Reading a nanobody interface on ribosomal protein L27

The surface covered by this nanobody is a patch of strands and loops on 60S ribosomal protein L27, where exposed hydrophobic side chains lie near positively charged arginines.

Target sequence: MFSVVLQGRHAGKKVVVIKQQDEGTKEHGFPYVIAAGIERYPLKVTKSMGAKKLARRSKIKPFIKVINYNHLFPTRYALELEGLKGVVSNDTFKEVSQREEAKKAIKKLFEERYQSGKNRWFFTPLRF

Starting nanobody: EVQLVESGGGLVQAGGSLRLSCVASGIDLEDYALAWYRQPPGNERDWVATIRKSRKRYADSVKGRFTVSRDNAKNTLYLQMNSLEPEDTATYYCWDLDDDIWGQGTLVTVSS

The two are predicted to dock like this:
């Protein structure tokens, strides 16, 4: 479920779709997704780095966003990210604390995936 | 090695039509996510259209006037532009979203 945002503030960013709402809602009158992506990418790491340096360079700042379905385009990269189920709901964006908790969970998941070496394409920024 | 080369730009009158081509090498276009972007003079790049397999997306400003398509036998991406307006004046780029490769662009100027 890797996609690229085509336009808007996050244009050129890689995202994963967490939840899809095909019919829109009262709050969003268009088909949309809740997607997570990377605001600040991790630095390059090597197998020879010490644990402290590795952890520092692996830090990721994620974002979560409601995105118009028509501004996303799926890539050829397939992905299974089971840890993202239930991280967000329709209510996540109603309160700052729920949004911040969702971002913390996503950050941990992304950092674990990056450190394991999985999904390397997702953790490489596009030259947009 | 993936390479993209655009062509087909030129000067055209408002209301006219033009077809841009983007010839690809090193990829099979059918499997790749590909896009057209444009950069008006002095402005940032704007999304125009995207295609992967049979799925197509268009920016609102070009919907109904532009058609993106692909010819797999020629490994070529096309942008058919109809009912051109002066606001469509820009350098048009093709972009391989999967490999993050850009073409060098082709200039379209819409007069009047």
């Amino acid at each position: 479920m890797f996609s690229v945002v085509l336009q808007g503030r996050h244009a050129g960013k890689k995202v994963v779709v967490i939840k899809q709402q095909d019919e829109g809602t009262k709050e969003h009158g268009f088909p949309y997704v809740i997607a997570a992506g990377i605001e600040r990418y991790p630095l390059k790491v090597t197998k020879s780095m010490g644990a402290k340096k590795l952890a520092r360079r692996s830090k990721i700042k994620p974002f979560i966003k409601v995105i118009n379905y028509n501004h996303l385009f799926p890539t050829r990269y397939a992905l299974e990210l089971e840890g993202l189920k239930g991280v967000v709901s329709n209510d996540t964006f109603k309160e700052v604390s729920q949004r911040e908790e969702a971002k913390k969970a996503i950050k941990k998941l992304f950092e674990e995936r990056y450190q394991s070496g999985k999904n390397r394409w997702f953790f490489t920024p596009l030259r947009f | 090695e993936v390479q993209l080369v655009e062509s087909g730009g030129g000067l055209v009158q408002a209301g006219g039509s033009l077809r841009l081509s983007c010839v690809a090498s090193g990829i099979d276009l059918e499997d790749y996510a590909l896009a057209w972007y444009r950069q008006p003079p002095g402005n940032e790049r704007d999304w125009v259209a995207t295609i992967r397999k049979s799925r197509k997306r268009y920016a609102d400003s070009v919907k109904g006037r532009f058609t993106v398509s692909r010819d797999n036998a020629k490994n070529t991406l096309y942008l058919q532009m109809n009912s051109l307006e002066p606001e469509d004046t820009a350098t048009y780029y093709c972009w391989d979203l999967d490999d993050d490769i850009w073409g060098q662009g082709t200039l379209v100027t819409v007069s009047s």

Residues are numbered sequentially along each chain, without an antibody numbering scheme. All structures and binding outcomes here are computed, and none comes from measurement.

The patch has three parts: the target's Val4, Leu6 and Gln7, its stretch from Tyr69 to Arg76, and its C-terminal end from Trp121 to Phe128. The nanobody's CDR2 lies over the middle stretch, CDR1 reaches target Arg76, and CDR3 spans all three parts, with framework aromatics alongside. Every mutation is in the binder, and each mutant is compared with the parent, the best design so far.

Mutant 1. Think of Tyr32Ile + Ile101Ser as a predicted downgrade to binding. In the parent, Tyr32 of CDR1 rests against target Arg76 and hydrogen-bonds to it, while Ile101 of CDR3 only grazes target Arg127. Isoleucine cannot make the tyrosine's hydrogen bond, but the mutant has no reliable modelled placement and neither mutation can be singled out.

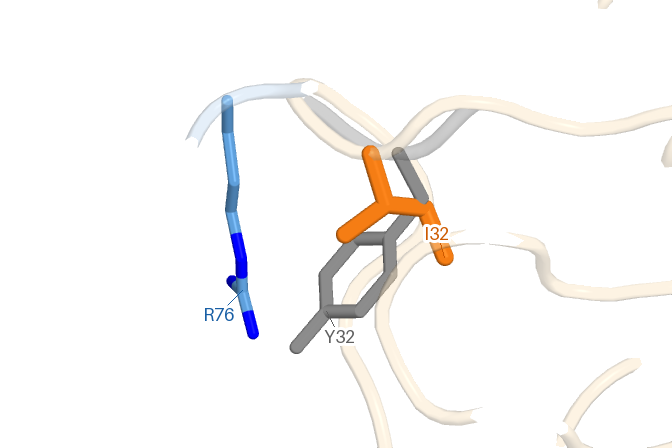
Tyr32Ile beside target Arg76, with the old side chain in gray, the new one in orange and target residues in blue. Dashes in these pictures mark polar contacts in a single prediction; some don't hold up in repeat predictions, and the text doesn't count them.

Mutant 2. Once Ile51Gln + Arg57Phe is made, the binder is predicted to grip far more loosely than the parent. Both positions are in CDR2: Ile51 brushes target Phe73, and Arg57 lies against target Asn70 and Phe73. No convincing complex emerges. Losing the flexible cation at 57 may matter, as may disturbing the loop with a polar residue at 51.

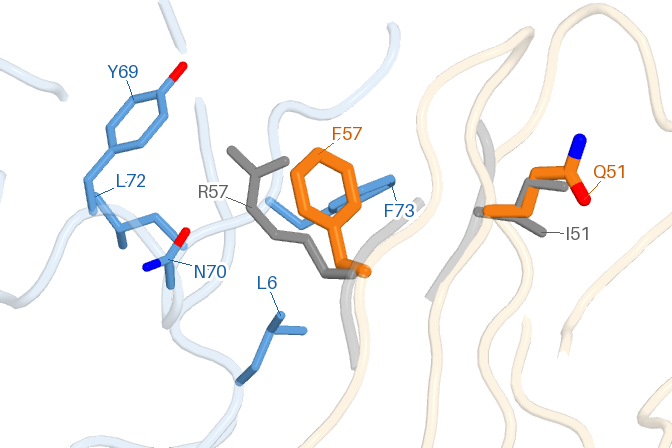
Arg57Phe + Ile51Gln laid onto the parent's pose, near target Tyr69, Asn70, Leu72 and Phe73.

Mutant 3. When Leu97Thr + Asp98Glu is introduced, predicted binding is weakened. In the parent's CDR3, Leu97 contacts target Val4, while Asp98 forms a salt bridge with target Arg76 and hydrogen-bonds to its backbone. Threonine offers less hydrophobic surface, and glutamate carries the same charge farther out. With the mutant's placement uncertain, their effects cannot be separated.

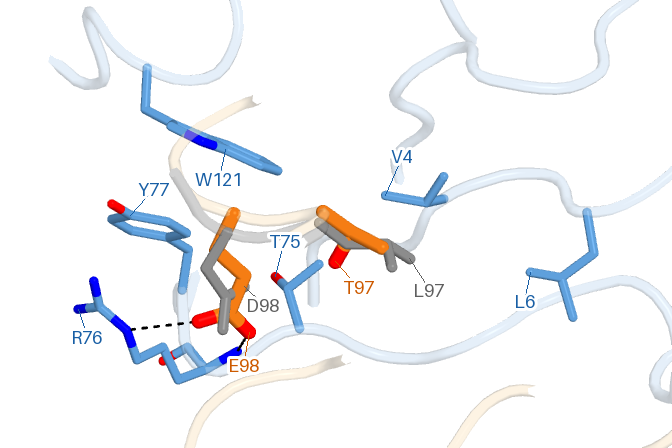
Asp98Glu + Leu97Thr with target Val4, Thr75, Arg76 and Trp121.

Mutant 4. As for Arg55Tyr + Asp100Leu, the binder ends up binding far worse in the prediction. Arg55 of CDR2 hydrogen-bonds to target Tyr69 and covers target Phe73 and Pro74. Asp100 of CDR3 touches target Leu126 and holds target Arg127 through a salt bridge and backbone hydrogen bonds. Leucine cannot supply that charge, although either mutation could explain why no dependable pose is found.

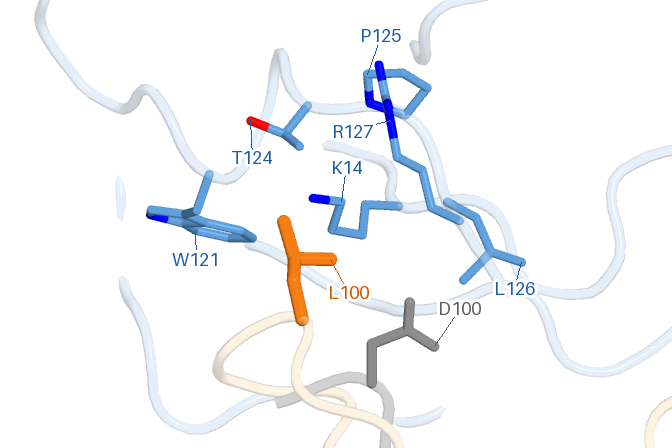
Asp100Leu near target Lys14, Leu126 and Arg127.

Mutant 5. With Arg55Leu alone, the binder's predicted affinity rises. Leucine gives up the hydrogen bond to target Tyr69 but stays against target Phe73 and Pro74, nonpolar rings that plausibly suit it better than a charged group. Binder Arg57 gains hydrogen bonds to the backbone of target Tyr69 and Leu72. Target Arg76, meanwhile, loses its hydrogen bond with binder Tyr32 and its salt bridge with binder Asp98. This mutant becomes the parent.

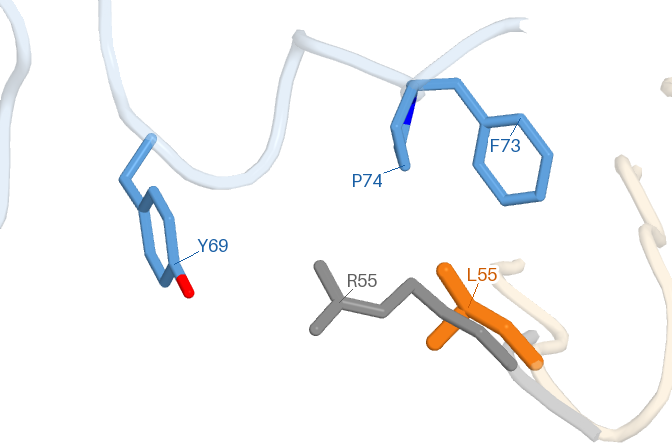
Arg55Leu with target Tyr69, Phe73 and Pro74.

Mutant 6. The expectation is that Arg57Leu greatly weakens binding. Arg57 now donates hydrogen bonds to the backbone of target Tyr69 and Leu72 while lying on target Phe73. A leucine side chain has no donor, which probably explains why the mutant finds no reliable fit. The substitution that helps at 55 does not transfer two residues along.

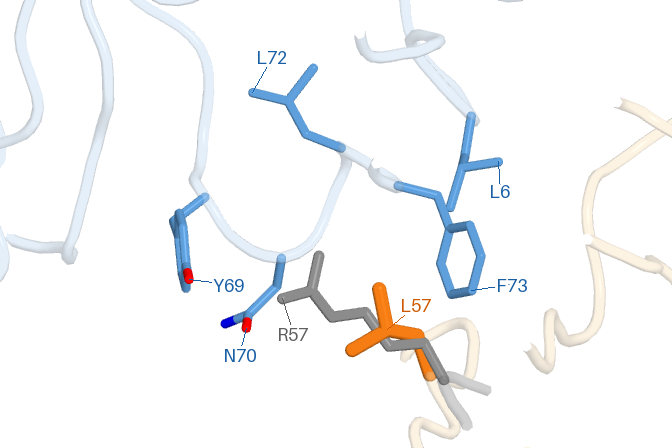
Arg57Leu with target Tyr69, Asn70, Leu72 and Phe73.

Mutant 7. Think of Leu55Thr + Asp100Thr as a large predicted downgrade. Threonine at 55 has less surface to offer target Phe73 and Pro74, and at 100 it cannot form the salt bridge with target Arg127. The complex cannot be modelled with confidence, and either loss may contribute.

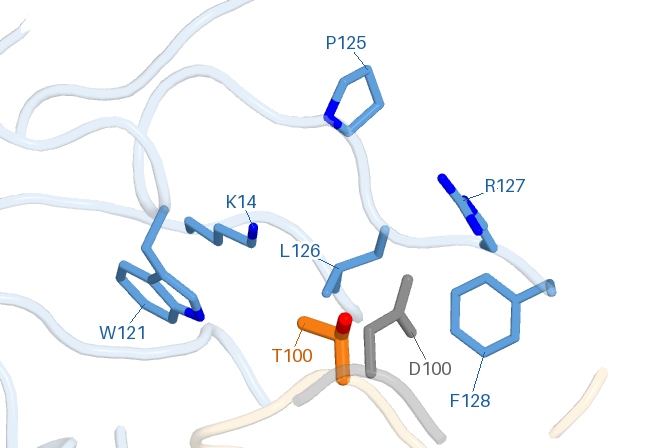
Asp100Thr near target Leu126, Arg127 and Phe128.

Mutant 8. Once Thr50Met is made, the binder is expected to hold the target much more loosely. Thr50 of CDR2 sits against target Phe73, close to target Leu6. Although that neighborhood is hydrophobic, methionine yields no trustworthy pose. A reasonable inference is that there is too little room for the longer side chain.

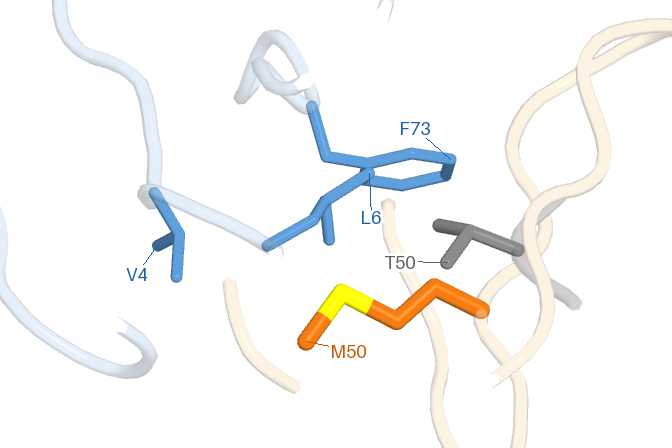
Thr50Met with target Val4, Leu6 and Phe73.

Mutant 9. When Asp100Leu is introduced alone, predicted binding is weakened. Leucine touches target Lys14 and Leu126, but the salt bridge and hydrogen bonds to target Arg127 disappear. Binder Tyr32 regains its hydrogen bond to target Arg76, while binder Arg52 leaves target Thr75 and binder Arg57 loses its bond to the target's Tyr69 backbone. The new packing apparently cannot replace the charge pair.

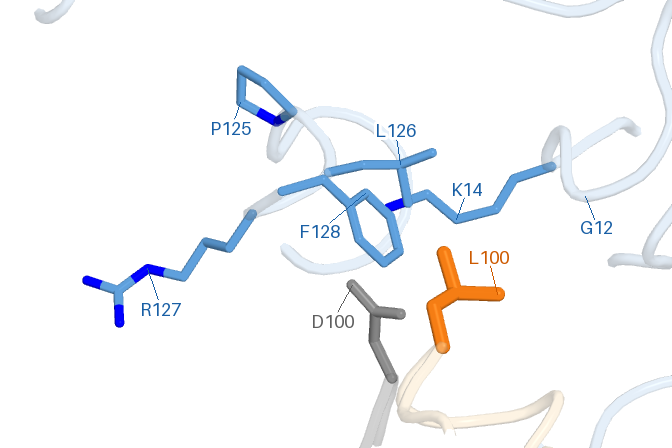
Asp100Leu with target Lys14, Leu126, Arg127 and Phe128.

Mutant 10. As for Ala59Val + Asp98Asn, the modelled binder ends up binding far worse. Ala59 of CDR2 makes only glancing contact with target Gln7. Asp98 lies against target Arg76 and Tyr77 and hydrogen-bonds to the Arg76 backbone. Asparagine keeps the shape but removes a negative charge beside an arginine. That may be costly, but there is no settled pose, and the bulkier valine could also be responsible.

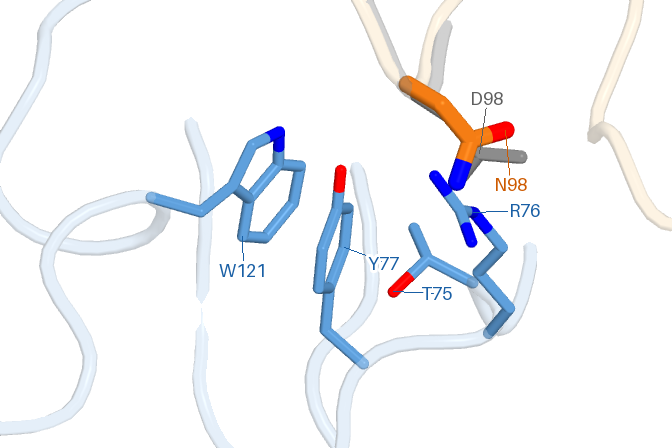
Asp98Asn with target Thr75, Arg76, Tyr77 and Trp121.

Mutant 11. Through Arg57Lys, the computed affinity rises. Lysine keeps the hydrogen bonds to the backbone of target Tyr69 and Leu72 and the contact with target Phe73, and it adds contact with target Asn70. Its compact ammonium group may fit among the backbone carbonyls better than arginine's broad guanidinium. Lys57 is carried forward.

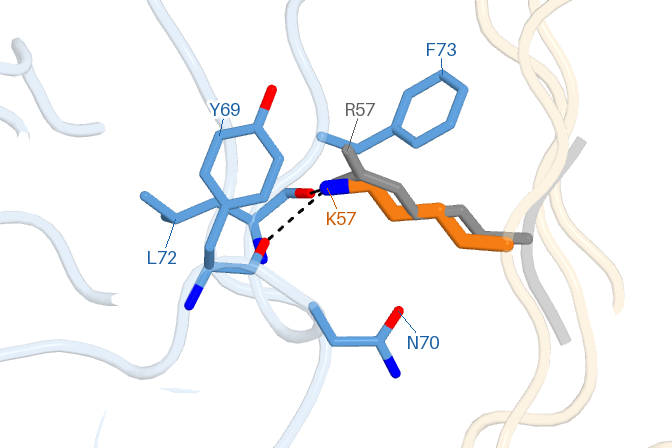
Arg57Lys with target Tyr69, Asn70, Leu72 and Phe73.

Mutant 12. The prediction is that Arg52Lys + Asp98Glu strengthens binding. In CDR2, Lys52 stays on target Phe73 but drops the arginine's contacts with target Thr75 and Arg76, perhaps easing repulsion between like charges. Glu98 reaches target Thr75 and restores the salt bridge to Arg76, while losing contact with target Tyr77. Binder Asp99 also pairs with target Arg76, and binder Trp102 gains a hydrogen bond to the target's Arg127 backbone. Since Asp98Glu also appears in mutant 3, which fares worse, the credit stays with the pair. Both mutations enter the parent.

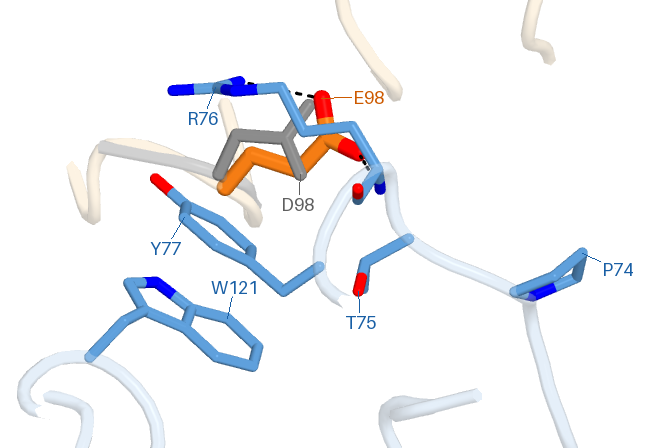
Asp98Glu with target Thr75, Arg76, Tyr77 and Trp121.

Mutant 13. Think of Asp99Arg + Asp100Leu as a severe downgrade to predicted binding. These CDR3 aspartates form salt bridges with target Arg76 and Arg127, respectively. The mutant removes both acids and puts a positive charge near Arg76. No credible complex results, which fits an electrostatic mismatch, though the share due to Arg99 is unknown.

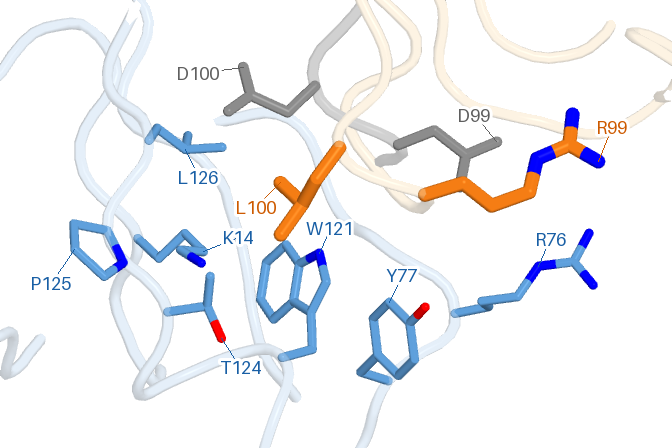
Asp100Leu + Asp99Arg near target Lys14, Arg76, Trp121 and Leu126.

Mutant 14. Once Leu97Asp is made, the predicted grip is far looser than the parent's. Leu97 rests on target Val4, and the mutant cannot be placed reliably. Aspartate would probably bury a charge against nonpolar surface. Even in this acidic loop, an acid seems to need a suitable partner.

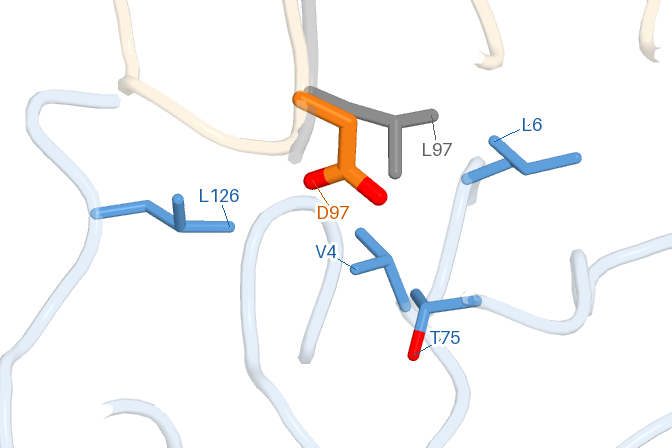
Leu97Asp laid onto the parent's pose, with target Val4, Leu6, Thr75 and Leu126.

Mutant 15. When Tyr32Arg is introduced, predicted binding is essentially unchanged. The tyrosine's packing against target Arg76 gives way to a positive charge close to that same arginine. One might expect a penalty, and the contacts do not explain its absence. The parent keeps Tyr32.

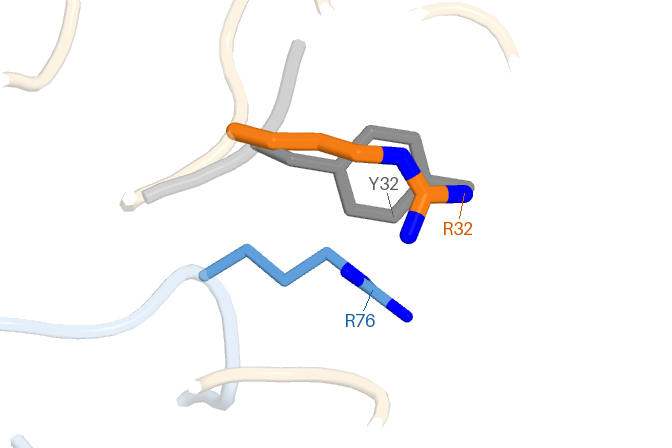
Tyr32Arg beside target Arg76.

Mutant 16. As for Leu97Tyr, the binder is computed to bind worse. The ring keeps the contact with target Val4, extends to target Phe73 and Thr75, and brings a hydrogen bond to the target's Pro74 backbone. However, binder Thr50 loses contact with target Leu6, and binder Leu55 with target Pro74. Accommodating the hydroxyl may shift the neighboring packing at a net cost.

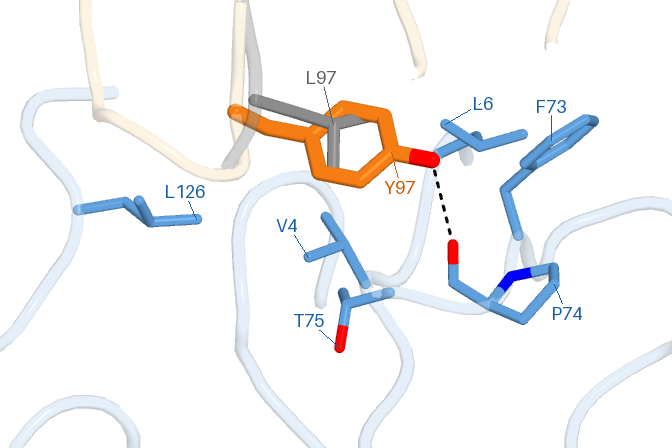
Leu97Tyr with target Val4, Leu6, Phe73, Pro74 and Thr75.

Mutant 17. With Tyr32Leu + Leu97Phe, predicted affinity rises. Leu32 only skims target Arg76, where the tyrosine lay against it. Phe97 covers target Val4, Phe73 and Thr75, as Tyr97 does, but without a hydroxyl and without the neighboring losses. The backbone of binder Glu98 also gains a hydrogen bond to target Tyr77. Fuller nonpolar packing is a plausible cause, though neither mutation is tested alone. Both are kept.

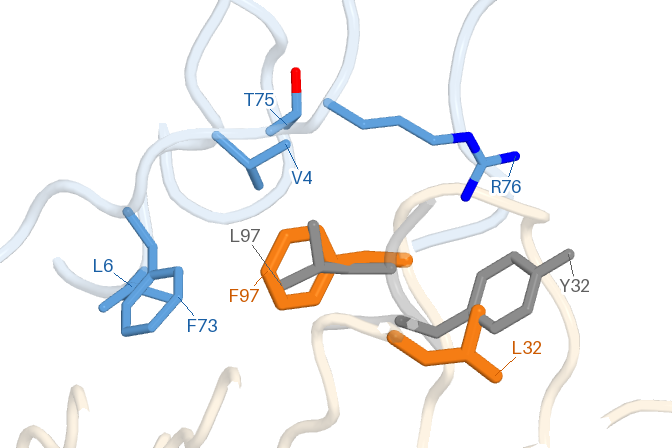
Leu97Phe + Tyr32Leu with target Val4, Phe73, Thr75 and Arg76.

Mutant 18. The expectation is that Asp100Ile sharply weakens binding. Isoleucine has no carboxylate for the salt bridge with target Arg127, and its branching may also strain the backbone that hydrogen-bonds there. The mutant has no dependable pose, so the parent stands.

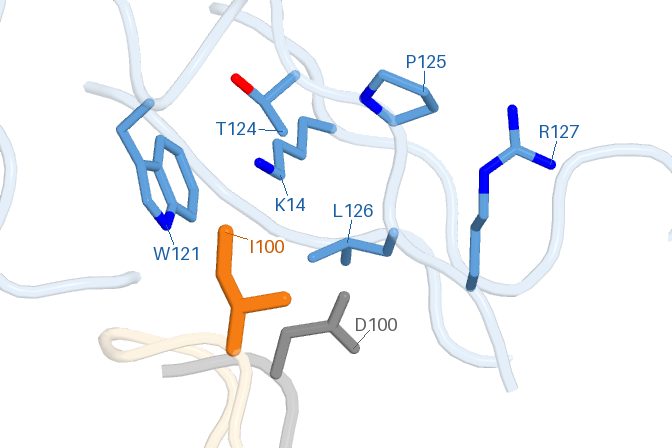
Asp100Ile near target Lys14, Leu126 and Arg127.

The best design overall is mutant 17, which carries Tyr32Leu + Arg52Lys + Arg55Leu + Arg57Lys + Leu97Phe + Asp98Glu. Its interface is modelled with confidence, and it is predicted to bind far better than the starting nanobody.

Final nanobody: EVQLVESGGGLVQAGGSLRLSCVASGIDLEDLALAWYRQPPGNERDWVATIKKSLKKYADSVKGRFTVSRDNAKNTLYLQMNSLEPEDTATYYCWDFEDDIWGQGTLVTVSS

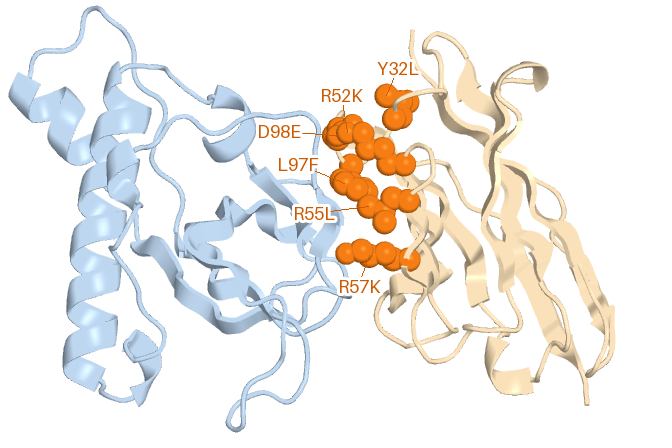
The whole final complex, with the target in pale blue, the binder in pale orange and side chains that differ from the start as orange spheres.

What does this target want from a binder? The predictions favor close nonpolar cover of its Val4, Leu6, Phe73 and Pro74. On the binder, that means a small residue such as threonine at 50, leucine at 55, and a hydrophobic residue at 97, where phenylalanine does well alongside Leu32. Binder Ala33, Tyr37, Trp47, Trp95 and Trp102 complete the packing, reaching as far as target Leu126 and Phe128, but none of them is varied.

Around that core, the predictions favor specific polar partners. Binder position 57 needs a flexible, positively charged donor, preferably lysine, for the backbone of target Tyr69 and Leu72. Acids at binder 98 and 99 meet target Arg76, with Glu98 favored in combination with Lys52. Binder Asp100 anchors target Arg127, and every mutant that replaces it is predicted to bind worse. Position 32 appears more tolerant.

The changes to avoid, according to these predictions, are stripping the acids from CDR3, putting a hydrophobic residue at 57, lengthening 50 to methionine, and placing a charge or a tyrosine hydroxyl at 97.